Redesigning a minibinder against Cas2

The target is Cas2 from Myxococcota, a CRISPR-associated endoribonuclease. Its binding site combines an exposed strand edge, a neighbouring hydrophobic surface and several charged side chains.

The target sequence is: MPEPRHWHLVVYDVSEPKALRKVHKVLSAWGKPVQYSVFRVRGTARELARLRFELTGLIAPTDRLMVIRLCPDCATRVTVQGNDLTPLDLEPPPFRIV

The starting minibinder has 89 residues: MKIDVRFDDDARMVYDEDAGILTVDQTIGGRRIRTTEPASPLEFLATRGRLPMEAVKRNAPNPPRVMDADITRDADGRLTLEARPVDPQ

In silico complex, binder last:
């Protein structure tokens, strides 16, 4: 059976400049940067476990790494609950993006 | 350890996927401010990706060095994060 693929965000907090460059170089082979210290990576759980293992070997004990798996709905749809501040409009409909 | 981080506790965000537009309503100093900007779904989630890291650092007394996390939807449709440490080294 093929393993499911998910989008992931790989978030890191790495202070030593040489380690930071190595982390960035590894991640660039796996995915694309989205902003400072955050990459998007698509893969299976096994592929992301290998990536996590490799990155862990590059970072110091005081550095941090988080691999965030996104459910399929989370990568393509976002629903936010709350009150509208616009005085002339009541509450806008909640966005449930299908 | 599971750390439950909620987005948007003090801000309201609405993402229109068809238009690719993120709207943010915030309360700042007793005034509510609405901003609207283009964003892809992944850009929206990536912008918020640092918030989960900072939330774990703030709320866990000894945050793990390496974590796995899942972003899912709760019953109200809000994005939630559950983080857990990778086994100790």
């Amino acid at each position: 059976m093929p393993e499911p693929r998910h989008w992931h965000l790989v978030v890191y907090d790495v202070s030593e400049p040489k380690a930071l460059r190595k982390v960035h170089k590894v991640l660039s082979a796996w995915g694309k940067p989205v902003q400072y210290s955050v990459f998007r990576v698509r893969g299976t759980a096994r592929e992301l476990a290998r990536l996590r293992f490799e990155l862990t070997g590059l970072i110091a004990p005081t550095d941090r790494l988080m691999v965030i798996r996104l459910c399929p709905d989370c990568a393509t749809r976002v629903t936010v609950q709350g009150n509208d501040l616009t005085p002339l409009d009541l509450e806008p409909p909640p966005f449930r993006i299908v | 350890m599971k750390i439950d981080v909620r987005f948007d506790d003090d801000a309201r965000m609405v993402y229109d996927e068809d238009a690719g537009i993120l709207t943010v309503d915030q309360t700042i100093g007793g005034r509510r401010i609405r901003t609207t900007e283009p964003a892809s779904p992944l850009e929206f989630l990536a912008t918020r990706g640092r918030l989960p890291m900072e939330a774990v650092k703030r709320n866990a007394p000894n945050p793990p060095r390496v974590m796995d996390a899942d972003i899912t939807r709760d019953a109200d449709g809000r994005l939630t994060l559950e983080a857990r440490p990778v086994d100790p080294q």

At the outset, binder strand 5 pairs with the target, forming backbone hydrogen bonds to target Leu65, Val67, Arg69 and Cys71. From binder helix 1, Met53 rests against target Val11 and Met66, and Lys57 forms a salt bridge with target Asp13.

All structures and binding outcomes here are computed rather than measured. Each variant is compared with the parent sequence, meaning the best design so far, and mutations always refer to the binder.

Once p.Ile3Gln + p.Glu17Pro + p.Glu43Asp is introduced, the binder is predicted to grip the target more tightly than the parent sequence does. In helix 1, Glu43 only grazes target Val34, whereas the shorter Asp43 forms a salt bridge with target Arg40 in a shifted pose. Neither Gln3 nor Pro17 makes a steady contact. The charge pair may help, but its effect is not isolated. All three mutations are carried forward.

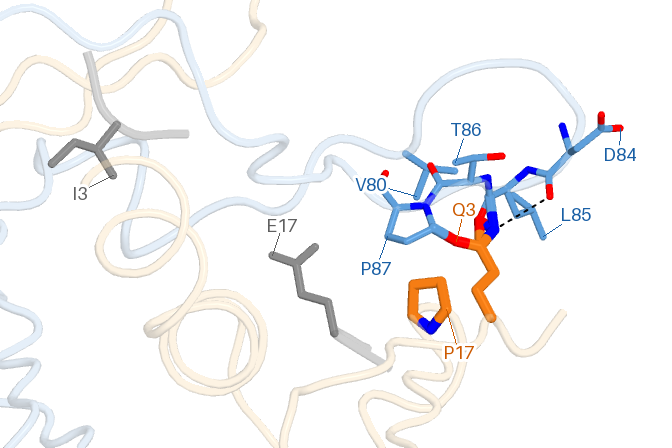
Mutations p.Glu17Pro and p.Ile3Gln near target Val80, Leu85 and Pro87, with the old binder laid onto the new pose, old side chains gray, new ones orange and target residues blue. Throughout, dashed lines are the polar contacts of just the one model drawn; the text counts only contacts that most of the models share.

For the modelled complex, p.Gln3Asp + p.Arg48Ala + p.Gly49Ala is an affinity-reducing change. Binder Ala49 gains packing against target Val11, but trimming its helix neighbour Arg48 removes a salt bridge with target Asp89. The pose moves, and binder Leu42 leaves target Trp7 and Arg40. These losses plausibly outweigh the gain, and the parent sequence stays.

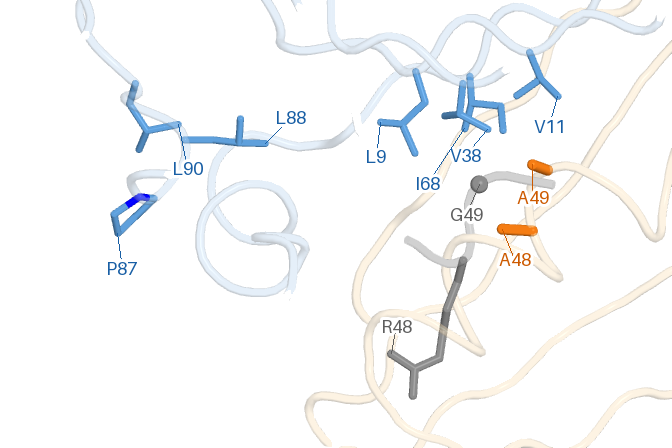
Mutations p.Gly49Ala and p.Arg48Ala with target Leu9, Val11, Val38 and Ile68.

The prediction for p.Arg48Ala + p.Met53Leu + p.Ala69Val is that binding is sharply down. No reliable complex emerges, so only the old contacts can be read. Binder Arg48 pairs with target Asp89, Met53 lies against target Val11, Arg64 and Leu65, and Ala69 faces target Met66 and Ile68. A branched valine might crowd the paired strands, although any of the three mutations could be responsible.

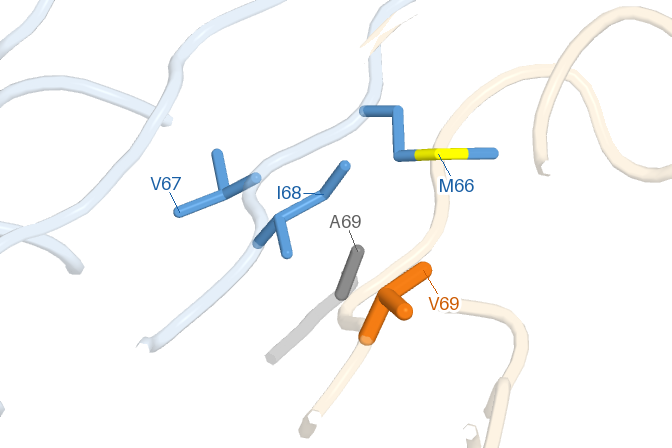
Mutation p.Ala69Val beside target Met66, Val67 and Ile68.

In this binder, p.Met13Tyr + p.Pro63Asp + p.Asp70Trp greatly reduces predicted binding. Again the binder cannot be placed with confidence. Met13 has no steady contact to lose, but loop residue Pro63 makes a backbone hydrogen bond to target Arg64, and Asp70 pairs with target Arg69. Tryptophan cannot preserve that salt bridge, and replacing proline may loosen the loop.

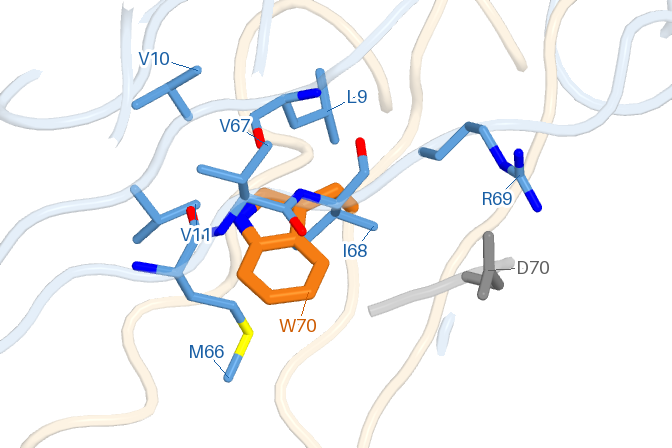
Mutation p.Asp70Trp laid onto the earlier pose, near target Val67, Ile68 and Arg69.

With p.Gly49Ala + p.Asp68Glu + p.Ala69Gly, the binder is expected to bind more avidly. On strand 5, Gly69 gives up packing against target Met66 and Ile68 but keeps its backbone hydrogen bonds, while Glu68 trades a salt bridge with target Arg52 for a glancing contact. Ala49 lightly touches the hydrophobic surface. In the shifted pose, binder Asp43 leaves target Arg40, and both Asp43 and Ala46 engage target Gln35. Removing a methyl group from the strand and adding one to the helix may let the binder settle better. All three mutations enter the parent sequence.

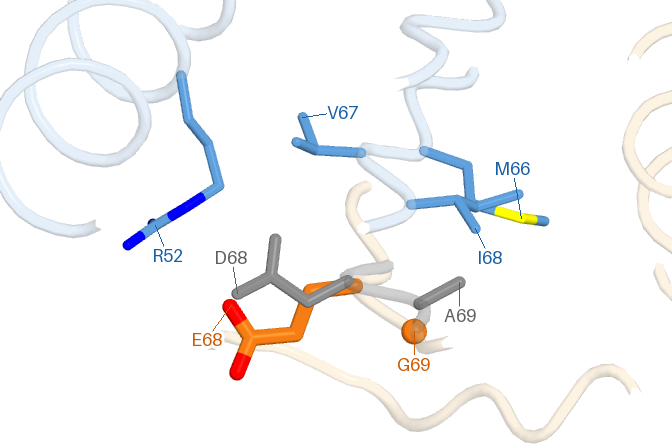
Mutations p.Ala69Gly and p.Asp68Glu with target Arg52, Met66, Val67 and Ile68.

Once p.Gln3Ile + p.Ile71Val + p.Arg73Tyr is made, the modelled grip is looser than that of the parent sequence. Binder Val71 keeps the partners of Ile71 with a smaller side chain, and position 3 loses a faint contact. Tyr73 lies against target Cys71, Asp73, Cys74 and Arg77, but lacks the arginine's hydrogen bond to the backbone of target Asp73. The added aromatic packing apparently fails to compensate.

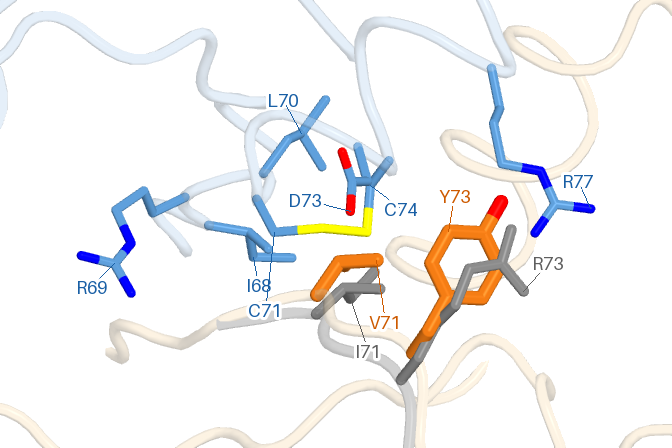
Mutations p.Ile71Val and p.Arg73Tyr with target Ile68, Leu70, Asp73, Cys74 and Arg77.

The single mutation p.Leu79Ala is computed to be an affinity-reducing change. On binder strand 6, Leu79 rests against target Cys74, whereas alanine makes no lasting contact. Binder Arg73 picks up that cysteine as the pose adjusts, but the result suggests that the larger hydrophobic side chain is worth keeping.

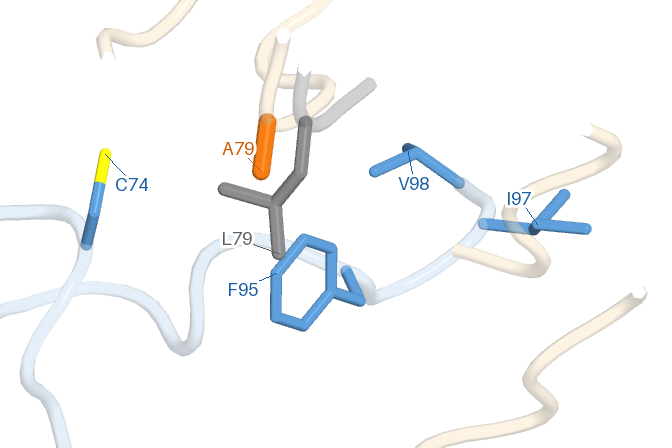
Mutation p.Leu79Ala with target Cys74, Phe95, Ile97 and Val98.

For p.Gln3Tyr, predicted binding is down. Gln3, on binder strand 1, merely brushes target Ile97, and tyrosine finds no steady partner. So small a difference in contacts does not explain the result.

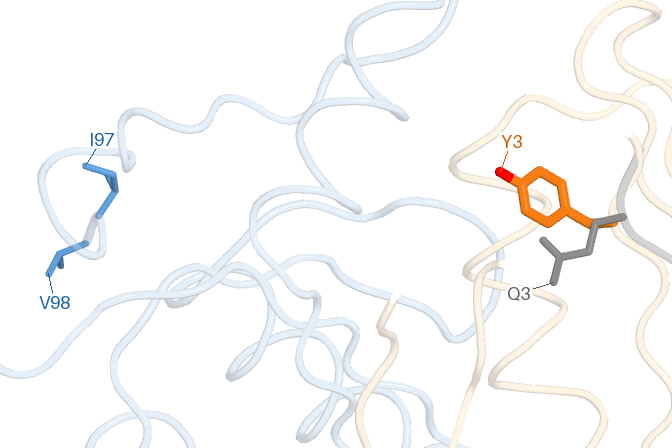
Mutation p.Gln3Tyr near target Ile97 and Val98.

In this binder, p.Phe44Tyr + p.Ala49Ser + p.Val86Pro strongly reduces computed binding. Position 44 has no steady contact before or after. Ser49 keeps the light contacts of alanine, but brings a hydroxyl near target Leu9, Val11, Met66 and Ile68, where shedding water is probably costly. Pro86 also loses the valine's packing against target Arg52, so the cause may lie in the helix, the loop or both.

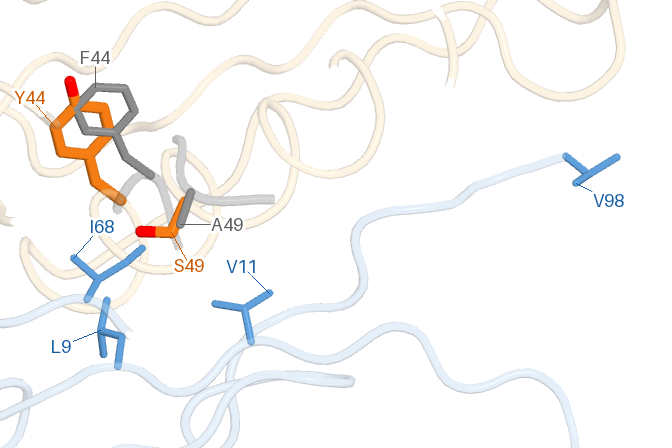
Mutations p.Ala49Ser and p.Phe44Tyr with target Leu9, Val11, Ile68 and Val98.

Once p.Glu68Trp is made, the binder is predicted to hold the target far more loosely. Glu68 only skims target Arg52 and Val67, yet tryptophan leaves no dependable pose. A bulky ring probably fits poorly beside the paired strands, and it removes a negative charge near the arginine. A lightly contacting position is not necessarily free to vary.

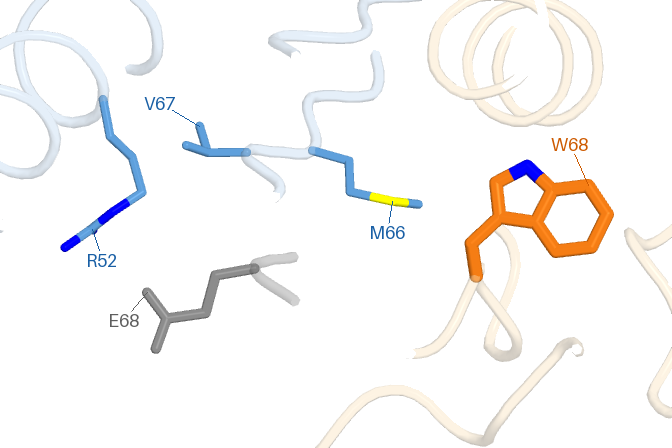
Mutation p.Glu68Trp laid onto the earlier pose, beside target Arg52, Met66 and Val67.

For the modelled complex, p.Arg73Asp is a strongly affinity-reducing change. The binder exchanges its hydrogen bond to the backbone of target Asp73 for a salt bridge with target Arg77, and the pose shifts. The long, positive arginine may suit the neighbourhood of the target aspartate better. A new salt bridge alone is thus no assurance of improvement.

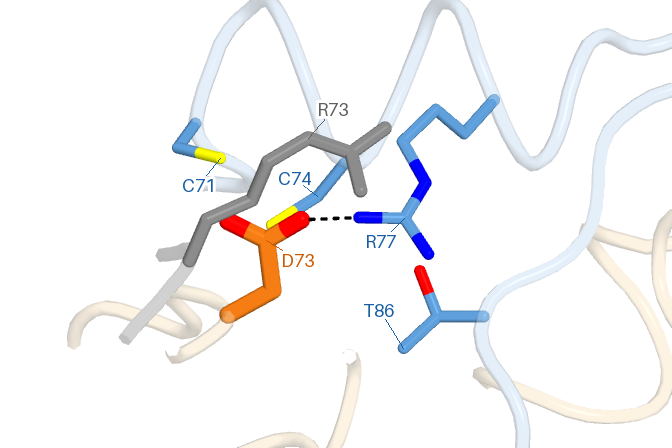
Mutation p.Arg73Asp near target Cys71, Cys74 and Arg77, with the old binder laid onto the new pose.

The prediction for p.Gln3Lys + p.Leu42Ile + p.Glu68Gln is that binding falls steeply. Binder position 42 moves from target Val34 to Arg40 and Leu85, while Asp43 and Arg50 of the binder lose their hydrogen bonds to target Gln35. Gln68 gains a bond to the backbone of target Val67, and Lys3 has no steady partner. Displacement of helix 1 is a plausible cause, though it cannot be assigned to one mutation.

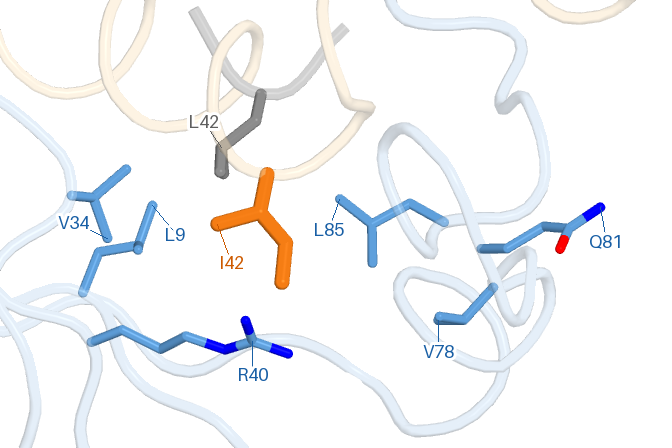
Mutation p.Leu42Ile with target Val34, Arg40 and Leu85.

In this binder, p.Leu42Met + p.Arg73Asp + p.Leu79Phe greatly weakens predicted binding. Met42 still meets target Val34, but Phe79 lies against target Phe95 instead of Cys74. Binder Asp73 loses the arginine's hydrogen bond and only grazes target Cys71. Because p.Arg73Asp is very unfavorable alone, this variant says little about the other two mutations.

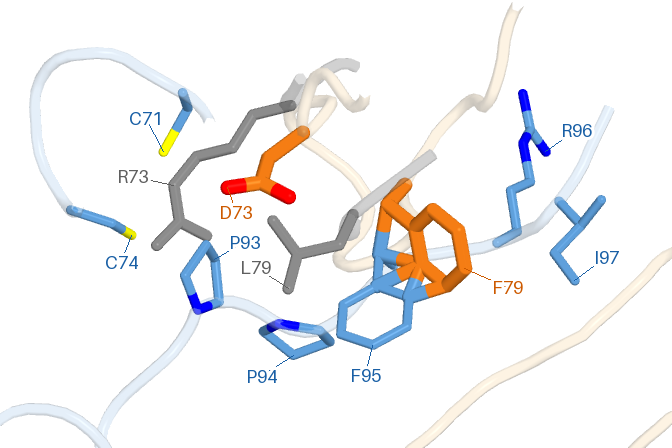
Mutations p.Arg73Asp and p.Leu79Phe with target Cys71, Cys74 and Phe95.

With p.Tyr15Glu + p.Asp43Asn + p.Phe44Trp, the binder is expected to bind far less avidly. Glu15 gains packing against target Val80 and Trp44 against target Pro93, while Asn43 keeps the backbone hydrogen bond to target Gln35. However, binder Arg50 loses target Val11 and Gln35 as the pose changes. That loss may matter, but the contacts do not clearly account for so large a decline.

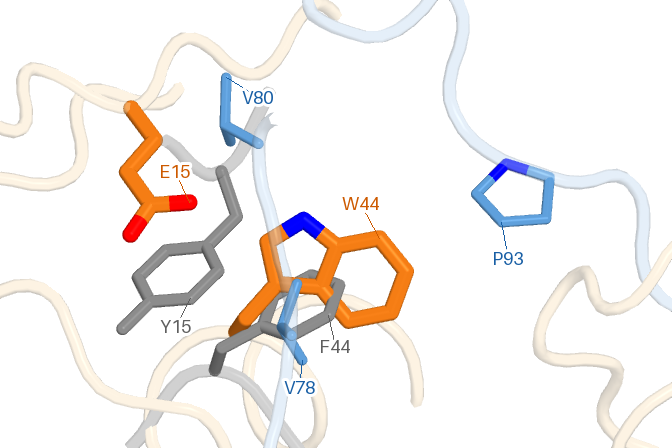
Mutations p.Tyr15Glu and p.Phe44Trp near target Val78, Val80 and Pro93, with the old binder laid onto the new pose.

Once p.Pro52His is made, the binder is predicted to grip far more tightly than the parent sequence does. Pro52, in helix 1, has no steady contact, whereas histidine packs against target Met66. The pose shifts, bringing binder Leu45 onto target Cys74 and taking binder Arg50 off target Val11 and Val38. The ring offers a broad surface to methionine, and replacing proline restores a backbone amide hydrogen that may steady the helix. Either effect could contribute, and the mutation is kept.

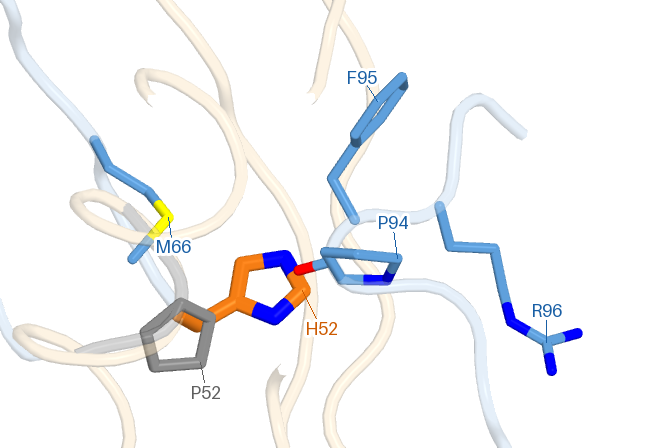
Mutation p.Pro52His near target Met66, Pro94 and Phe95, with the old binder laid onto the new pose.

For the modelled complex, p.Phe44Thr + p.Arg65Gln + p.Leu81Ile is an affinity-reducing change. Binder loop residue Arg65 donates hydrogen bonds to the backbones of target Thr56, Ile59 and Ala60, of which glutamine retains only the bond to Ala60. Thr44 loses the packing that Phe44 now makes with target Val78, and Ile81 has a lighter contact with target Ile68 than leucine does. Each loss may contribute, and none of these mutations is retained.

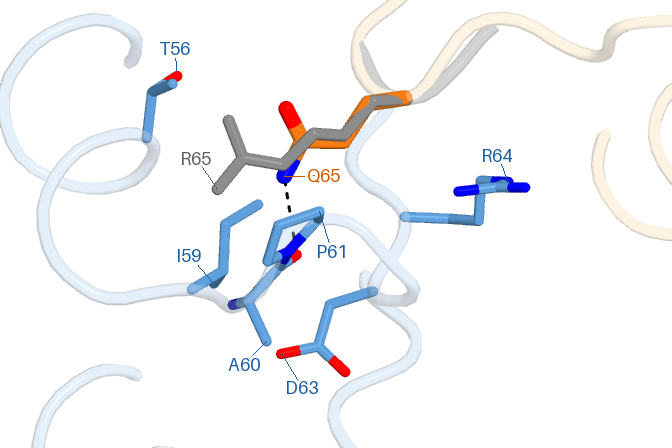
Mutation p.Arg65Gln with target Thr56, Ile59, Ala60 and Pro61.

The best design overall carries p.Ile3Gln + p.Glu17Pro + p.Glu43Asp + p.Gly49Ala + p.Pro52His + p.Asp68Glu + p.Ala69Gly. Its interface is modelled with confidence, and its predicted binding is far better than that of the starting design.

Its sequence is: MKQDVRFDDDARMVYDPDAGILTVDQTIGGRRIRTTEPASPLDFLATRARLHMEAVKRNAPNPPRVMEGDITRDADGRLTLEARPVDPQ

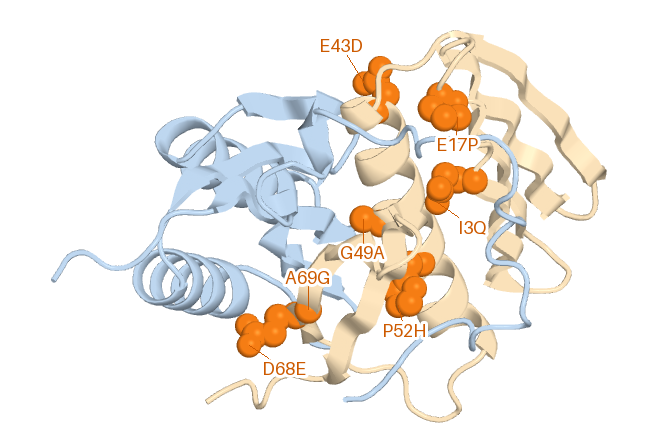
The whole final complex, with the target pale blue, the binder pale orange and side chains that differ from the start as orange spheres.

Against this target, the predictions favor a binder whose residues 65 to 71 pair through their backbone with target Leu65 through Cys71. Charged side chains line this stretch in the best design: Arg65 bonds to the target backbone, Glu68 and Asp70 meet target Arg52 and Arg69, and nearby Arg73 meets target Asp73. Hydrophobic binder residues Ile71, Leu79 and Leu81 cover the patch around target Ile68 and Cys74.

On helix 1, the predictions favor histidine over proline at position 52, the only improvement traced to a single mutation. It joins Met53 against target Met66, while Lys57 pairs with target Asp13, and Asp43, Thr47 and Arg50 hydrogen-bond to target Gln35. Small residues at binder positions 49 and 69 appear suitable, though they are supported only in combination.

The clearest things to avoid in the binder are tryptophan at 68, aspartate at 73, alanine at 79 and tyrosine at 3. Combined variants also suggest caution with a polar group at 49, a branched side chain at 69, a shorter one at 65, and changes that draw helix 1 away from target Gln35.